Changing a minibinder against histidinol-phosphatase, step by step

The target is histidinol-phosphatase: MLADAADRETLPRFRGGGGVDNKLGPGAFDPVTEADRAAETAIRALITDRFPDHGILGEEHGTEAGRGDGEDRQWVIDPIDGTRAFITGIPVWGTLIGHYVAGRGRFGIMSQPFTGERFYADGTGAFLKRGDGEAQRLVTSRTLELQGATLFTTSPRLFSGDLLDGFEALERTVRLTRFGTDCYAFAMLAAGHVDLVVESGLKPYDIAALIPLIEQAGGLVTTLDGGRPEEGGDVLAAATPELHAAAMAMLAG

The starting binder, 87 residues long, is: RRRRRRDRLDDLREELERELAEHPGNEHARELLEAADELSEPEVNYIEILYEQLGSWDKIAEILREAVKINPKNRKVIRRRFAVFLR

Modelled complex:
């Protein structure tokens, strides 16, 4: 339901012509900002209607604290993660919606409406559903060694200093490195096609939905020093504990 | 709301005490229990995640020992973070 509401705002603006995108008034909002804001508003309206006591954290409207019975319940939303992909018409952006209880995520979804893919965790496991098809359980790869691993990040230009040096060393060690996939790389890690993802400077809404997805697929995701990733920052996700420890050692400065 | 560091440390101590009750000779578990108050929040989190994945303190120690070998320039940093496992 929440993803459907977001799709109604994002999909018409993705690869759209001038019609929907020309709703910008004076003041220079770009079409991605309008789609993102409209989708967040739609999601928040549904959450508030169904769960008026739950908290909500989103990029456009900030934090709304939970209250009463919902005090320890929080929704974390990012309607368009991967805005550069969105602007350029490349369908690796995603709608991210996570639900947290007492600071731990049990439910999360990454939805790509153009491809019709929904990657989600429901507390029992991680799944992919394509359109009206059957849900398929996701499990991370069983790759144990760096030399056999695939590595993804959005752009190495986002790294500097010791992290850049560590990333370059990791890149020289792994089997394959690719760039430019934003949140979609984390979904591919959960699906067993990617072994390692490194990102820097994430906000909480950039990662919150992906944490339960990766964990319930059997993977690990932490900050680069091994901490909880829910607050964002510099993040390492890996398919296996062997890969995670090895990559963290390579990235450590 | 996320659990506080002290609550997570208490859970870790309970698990380690359970391990030592069943396997009194597990030196990795004993050394970790003795060093528990020195662990940073990221270290506690990482140990918990590794234990959830592996179910074995000996496997955790093996993984961390192998990680230390990967980059000699970073060996001292990894040793500092996980000193209890590298003896």
């Amino acid at each position: 339901m929440l993803a459907d509401a977001a799709d109604r705002e994002t999909l018409p603006r993705f690869r759209g012509g001038g019609g929907v995108d020309n709703k910008l008034g004076p003041g220079a909002f770009d079409p991605v900002t309008e789609a993102d804001r409209a989708a967040e508003t739609a999601i928040r309206a549904l959450i508030t209607d169904r769960f008026p006591d739950h908290g909500i954290l989103g990029e456009e409207h900030g934090t709304e604290a939970g209250r009463g019975d919902g005090e320890d319940r929080q929704w974390v939303i990012d309607p368009i993660d991967g805005t550069r992909a969105f602007i350029t018409g490349i369908p690796v952006w995603g709608t991210l919606i996570g639900h947290y209880v007492a600071g731990r995520g049990r439910f999360g979804i990454m939805s790509q409406p153009f491809t019709g893919e929904r990657f989600y965790a429901d507390g029992t496991g991680a799944f992919l559903k394509r359109g009206d098809g059957e849900a398929q359980r996701l499990v991370t790869s069983r790759t144990l060694e760096l030399q056999g691993a695939t590595l993804f990040t959005t752009s190495p230009r986002l790294f500097s200093g010791d992290l850049l040096d560590g990333f370059e060393a990791l890149e020289r060690t792994v089997r394959l490195t690719r760039f430019g996939t934003d949140c979609y790389a984390f979904a591919m890690l959960a699906a067993g096609h990617v072994d390692l993802v490194v990102e820097s400077g994430l906000k909480p809404y950039d990662i919150a939905a992906l944490i339960p997805l990766i964990e319930q697929a059997g993977g690990l995701v932490t900050t680069l020093d091994g901490g909880r990733p829910e607050e964002g920052g510099d993040v390492l996700a890996a398919a296996t504990p062997e890969l995670h420890a090895a990559a963290m050692a390579m990235l450590a400065g | 709301r996320r659990r506080r560091r002290r609550d997570r440390l208490d859970d870790l101590r309970e698990e380690l005490e359970r391990e030592l009750a069943e396997h009194p000779g597990n030196e990795h578990a004993r050394e970790l229990l003795e060093a528990a108050d020195e662990l940073s929040e990221p270290e506690v989190n990482y140990i918990e995640i590794l234990y959830e994945q592996l179910g074995s303190w000996d496997k955790i120690a093996e993984i961390l020992r192998e990680a230390v070998k990967i980059n000699p320039k970073n060996r001292k940093v990894i040793r500092r973070r996980f000193a209890v496992f590298l003896r």

All structures here are computed models, and every binding outcome is a prediction drawn from them rather than a measurement.

Step 1 changes the binder with N71H, and the variant is predicted to be a weaker binder. N71 sits in a loop and only grazes the target's A249 and M250. The larger histidine finds no lasting contact, and the binder's nearby N74 loses its hydrogen bond to the backbone of target A252. The starting design remains the incumbent, the best design so far, on which the next change is made.

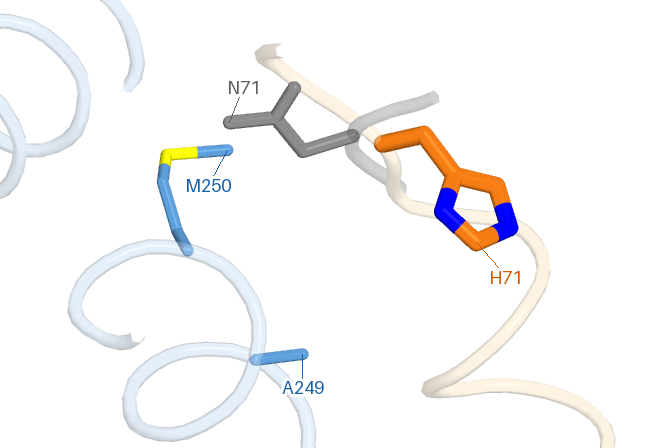
N71H near target A249 and M250, with the old side chain gray, the new one orange and target residues blue. The close-ups each come from a single predicted structure, whose polar contacts are dashed; the description keeps to bonds found in a majority of the models.

Step 2 makes I70S, and predicted binding deteriorates. I70, in the binder's fourth helix, rests against the target's A246 and M250, whereas serine just brushes A246. Trading a large nonpolar side chain for a small polar one probably leaves this greasy patch uncovered. Contacts also shift along the binder's third helix, where N45 loses a hydrogen bond to target G226. The change is dropped.

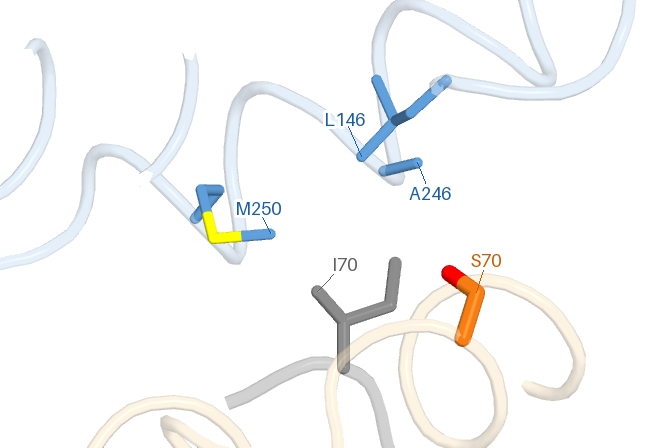
I70S with target L146, A246 and M250.

Step 3 introduces P42F, and predicted affinity rises. In the third helix, proline touches only the target's D225, while phenylalanine also reaches G226 and M248. Glycine leaves the backbone exposed and methionine is flexible and nonpolar, so both plausibly suit a flat aromatic ring. The binder's Y46 gains a backbone hydrogen bond with target G226, although N45 loses contacts. This variant becomes the incumbent.

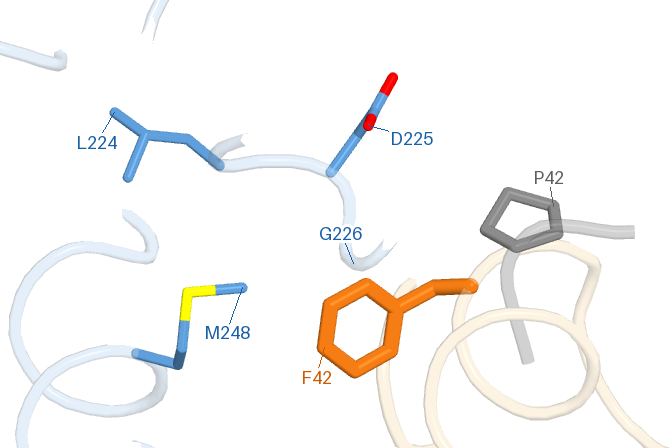
P42F with target L224, D225, G226 and M248, the old binder laid onto the new pose.

Step 4 combines R2N, E52Q and A67D, giving a severely compromised binder in the prediction, with no reliable placement on the target. The binder's R2 had no stable contact, but E52 formed salt bridges with target R104 and R228, which neutral glutamine cannot make. A67 lay against target A245, where aspartate would press a charge onto a nonpolar surface. Either could be costly, and the incumbent stays.

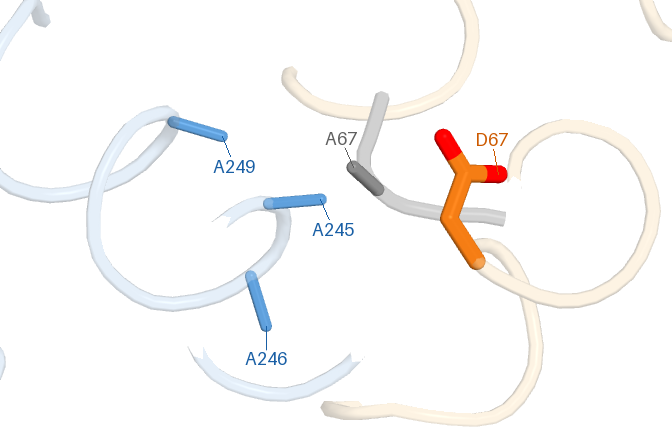
A67D with target A245, A246 and A249.

Step 5 makes I63V, and modelled binding deteriorates sharply. Valine, one carbon shorter, still meets the target's P241 and E242 from the fourth helix, so the local contacts do not explain so large a drop. Elsewhere, the binder's Q53 loses hold of target G218 and L220 and its L54 leaves P241, while its I70 gains target L144 and E145. The binder may be settling differently. The change is discarded.

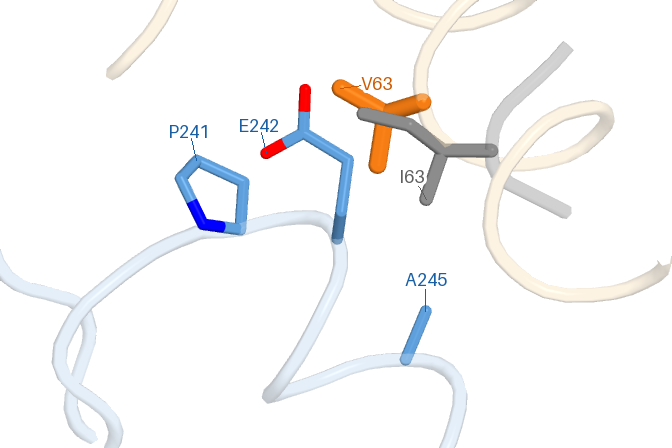
I63V with target P241, E242 and A245.

Step 6 introduces N45T, Y46E and V77Y, and predicted affinity falls steeply, leaving no trustworthy pose. The binder's N45 was barely engaged, and V77 touched target A252. Y46, however, lay across the target's T222, G226, H244 and A245, hydrogen bonding to all but T222. Replacing that ring with a charged glutamate is a likely cause, though the changes are not separated. None is kept.

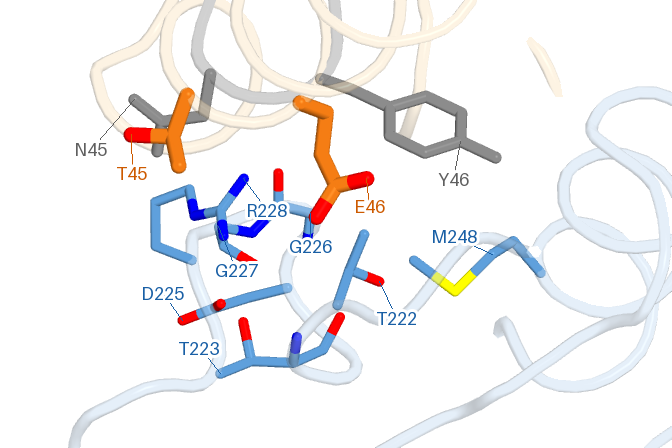
Y46E and N45T with target T222, D225, G226, R228 and M248, the variant laid onto the earlier design's pose.

Step 7 pairs N71H with N74A, and the variant is expected to be a much poorer binder. H71 keeps the contact with target M250 and adds T173. A74, in the fifth helix, skims the target's A246, A249 and M250, where asparagine had no firm contact. The binder's Q53 loses its bond to target G218, and its V77 leaves A252. Histidine at 71 was also unfavorable alone, but its share here is uncertain. The incumbent stands.

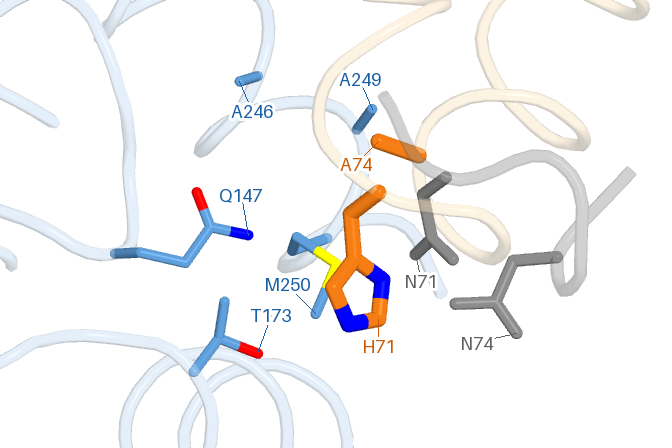
N71H and N74A with target T173, A246, A249 and M250, the old binder laid onto the new pose.

Step 8 makes Y46F and Q53R, and predicted binding remains comparable. F46 loses the tyrosine's hydrogen bonds but still covers the target's G226, H244 and A245. R53 keeps a bond to the backbone of target G218 and exchanges L220 for P241. The ring at 46 may matter more than its hydroxyl, unless the arginine is making up for a loss. Neither change is carried forward.

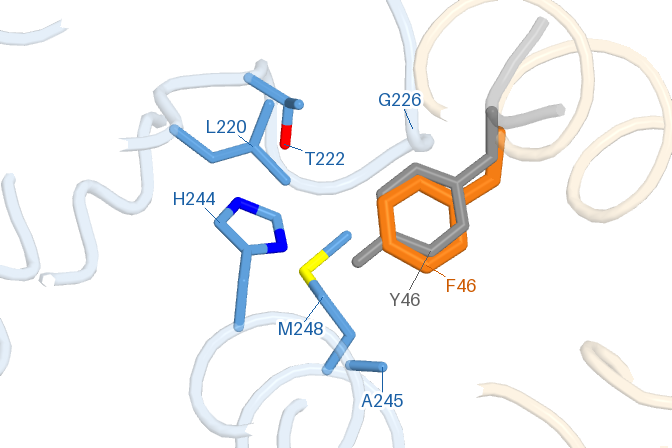
Y46F with target T222, G226, H244, A245 and M248.

Step 9 introduces I49Q, I63V and I70S, and computed affinity rises. Q49, in the third helix, retains isoleucine's contacts with the target's T222, G227 and R228 and adds a hydrogen bond to R228, a natural partner for an amide oxygen. V63 stays on target P241 and E242, while S70 lies against L144 instead of A246 and M250.

I63V and I70S were each unfavorable alone, so a change's effect evidently can depend on its surroundings. The new hydrogen bond may help, but I49Q is not tested by itself. All three changes enter the incumbent.

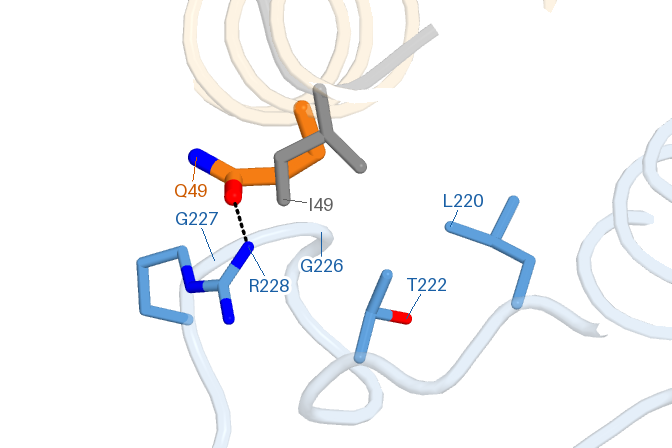
I49Q with target L220, T222, G227 and R228.

Step 10 pairs E66V with N74A, and the result is predicted to be an improved binder. E66, in the fourth helix, lay against the target's L144 and E242. Valine keeps only the E242 contact, but removes a negative charge beside that glutamate, which may relieve repulsion. A74 lightly touches target L146 and M250, where asparagine sat more firmly on M250, and the binder's V77 gains target G253. The pair shares the credit and is carried forward.

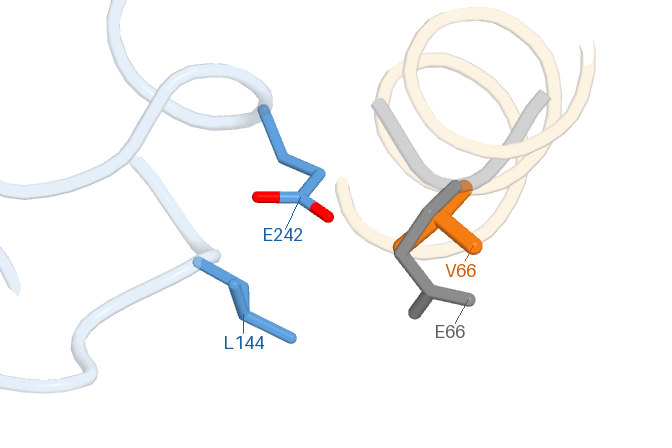
E66V with target L144 and E242.

Step 11 makes R3P, and modelled binding is essentially unchanged. This position lies in the loop at the start of the binder, and neither arginine nor proline engages the target consistently, so there is little to gain or lose. The incumbent keeps R3.

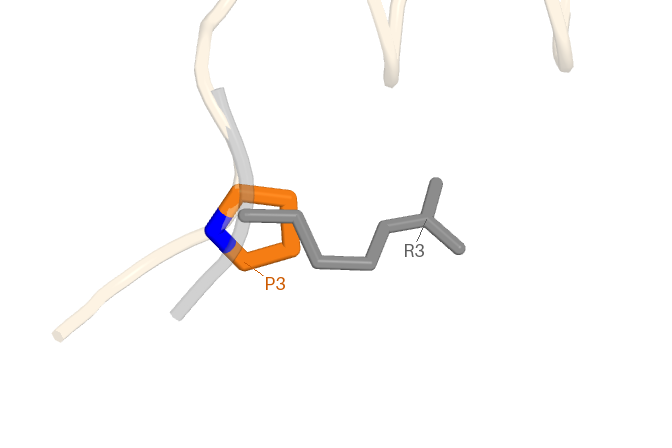
R3P, with no target residue close enough to draw.

Step 12 introduces R4T, Y51F and L54T, and predicted affinity holds steady. Position 4 is in the binder's opening loop and positions 51 and 54 are in its third helix, all without persistent target contacts before or after. The bond from binder Q49 to target R228 disappears at no clear cost, a caution against crediting it with the gain in step 9. The incumbent is unchanged.

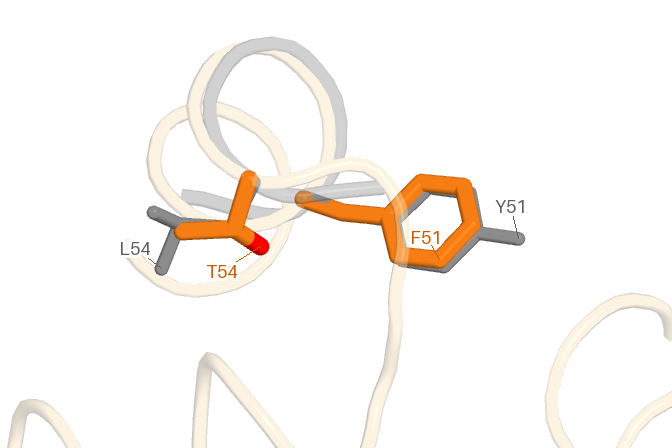
L54T and Y51F, with no target residue close enough to draw.

Step 13 combines N45A, E52D and I78R, producing a far weaker binder in the model. A45 loses asparagine's hydrogen bond to the backbone of target D225. D52 keeps its charge but no longer forms salt bridges with target R104 and R228, presumably because it is too short. In the fifth helix, I78 nestled against the target's A246 and A249, whereas the charged arginine only grazes A249. Any of these losses could contribute, and the variant is set aside.

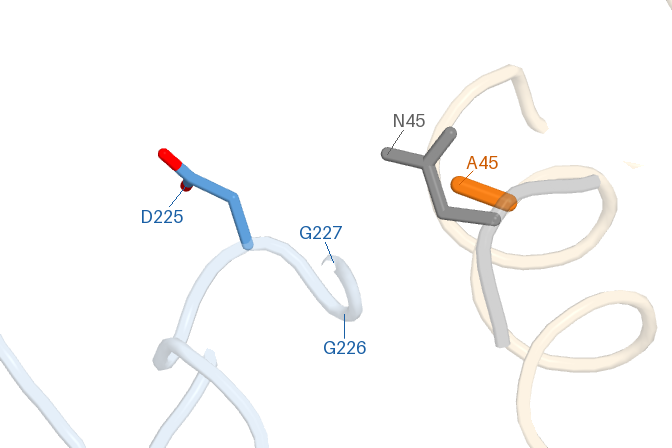
N45A with target D225, G226 and G227.

Step 14 makes N45H and S70D, and predicted binding worsens. H45 loses the bond to target D225 and only skims that loop. D70 leaves the target's L144 for E145, L146 and A246, and bonds to the L146 backbone. Meanwhile, the binder's N71 loses its hydrogen bonds to the backbones of target L144 and L146. The new bond may therefore merely displace existing ones, while bringing an acid close to E145. Both changes are dropped.

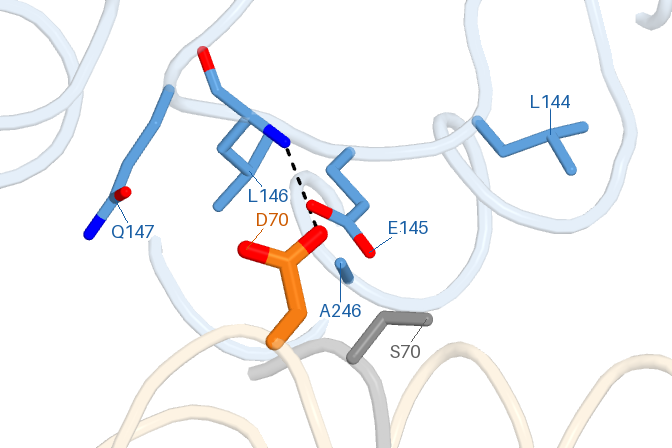
S70D with target L144, E145, L146 and A246, the old binder laid onto the new pose.

Step 15 introduces R1W, V66Y and K73H, and computed affinity falls. W1, at the previously unengaged tip of the binder, reaches the target's A102 and G103. Y66 adds target L144 and a hydrogen bond to E145, and H73 rests on M250, where lysine had only brushed Q147. Yet the binder's S70 and N71 lose their contact and hydrogen bond, respectively, with target L144. The tyrosine may be crowding them out. The incumbent stays.

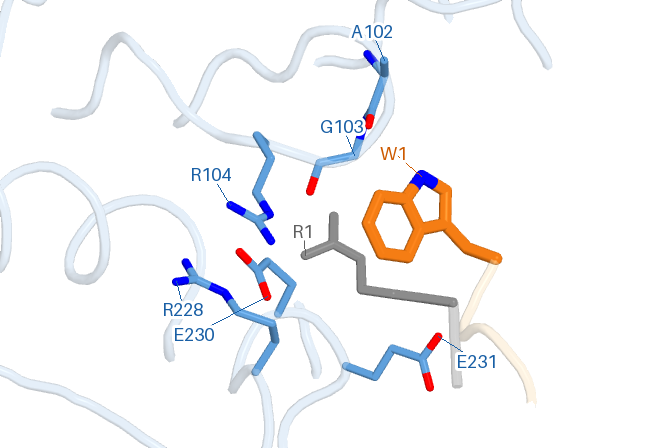
R1W with target A102, G103, R104 and R228.

Step 16 makes V63E, and the variant is predicted to be a much weaker binder. Valine offered a nonpolar surface to the target's P241 and E242. Glutamate gives up P241 and sets its negative charge close to that of E242, so repulsion and lost packing are the likely causes. V63 is retained.

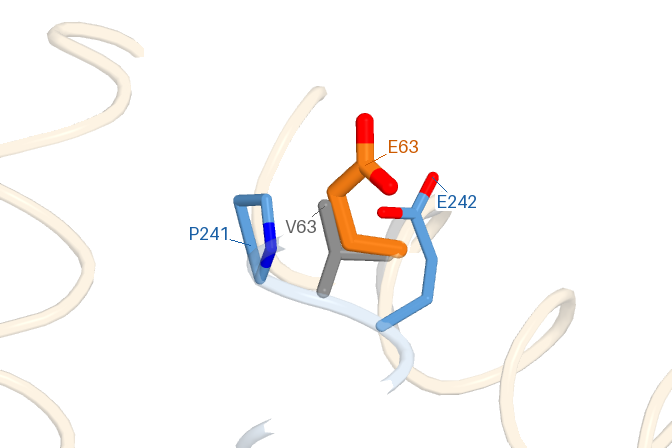
V63E with target P241 and E242.

Step 17 combines F42Y, Q49F and Q53W, and modelled binding declines. Y42 keeps the same target neighbors as phenylalanine. F49 spreads over the target's L220, V221, T222 and R228 but cannot hydrogen bond to R228. W53 extends from target L220 to E215, G218 and G219. The third helix touches more of the target without benefit, and the contacts do not clearly show why. These changes are not kept.

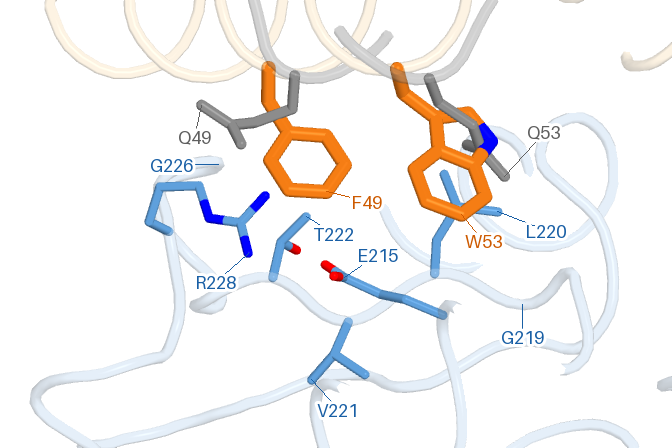
Q49F and Q53W with target E215, G219, L220, V221, T222 and R228.

Step 18 introduces Y46I, S70V and A74L, and predicted affinity drops sharply. V70 adds target E145 to L144, and L74 sits more firmly on target L146 and M250. I46, however, loses tyrosine's hydrogen bonds and broad coverage, scarcely reaching the target's G226 and H244. As in step 6, losing the ring is a plausible cause, though it is not isolated. The incumbent remains.

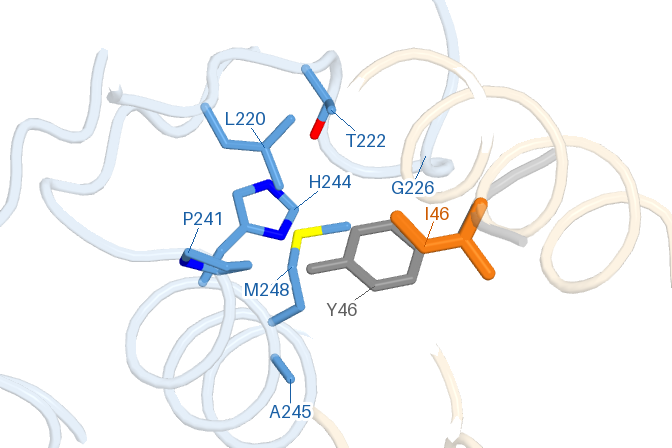
Y46I with target G226, H244, A245 and M248.

The best design overall comes from step 10. It carries P42F, I49Q, I63V, E66V, I70S and N74A, has a confidently modelled interface, and is predicted to bind far better than the start.

Its sequence is: RRRRRRDRLDDLREELERELAEHPGNEHARELLEAADELSEFEVNYIEQLYEQLGSWDKIAEVLRVAVKSNPKARKVIRRRFAVFLR

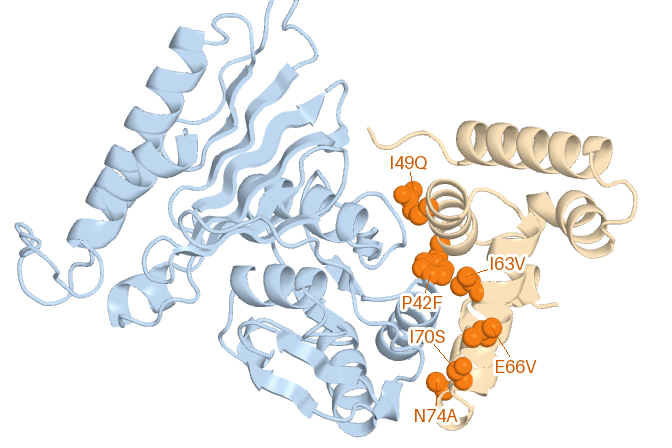
The whole final complex, with the target pale blue, the binder pale orange and the side chains that differ from the start as orange spheres.

Against this target, the predictions favor aromatic rings at binder positions 42 and 46, covering the target's loop at D225 and G226 and the helix from H244 to M248. Phenylalanine at 42 is the only gain traced to a single change, and tyrosine or phenylalanine appears to serve at 46. Around them, the favored design places polar groups within reach of partners: N45 at the backbone of target D225, Q49 at R228, and a full-length glutamate at 52 for R104 and R228.

Further along, the models favor uncharged, nonpolar side chains at binder positions 63, 66 and 67 beside target P241 and E242, and at 77 and 78 near target A249. Small residues at 70 and 74 accompany N71's hydrogen bonds to the backbones of target L144 and L146, although serine at 70 and valine at 63 are favored only in combination with other changes. Binder positions 3, 4, 51 and 54 appear tolerant in the final design.

The predictions argue against an acid at 63 and histidine at 71. On the weaker evidence of combined changes, they also disfavor losing the ring at 46, shortening or neutralizing E52, putting charges at 67, 70 or 78, and adding bulk that gains contacts while displacing existing ones.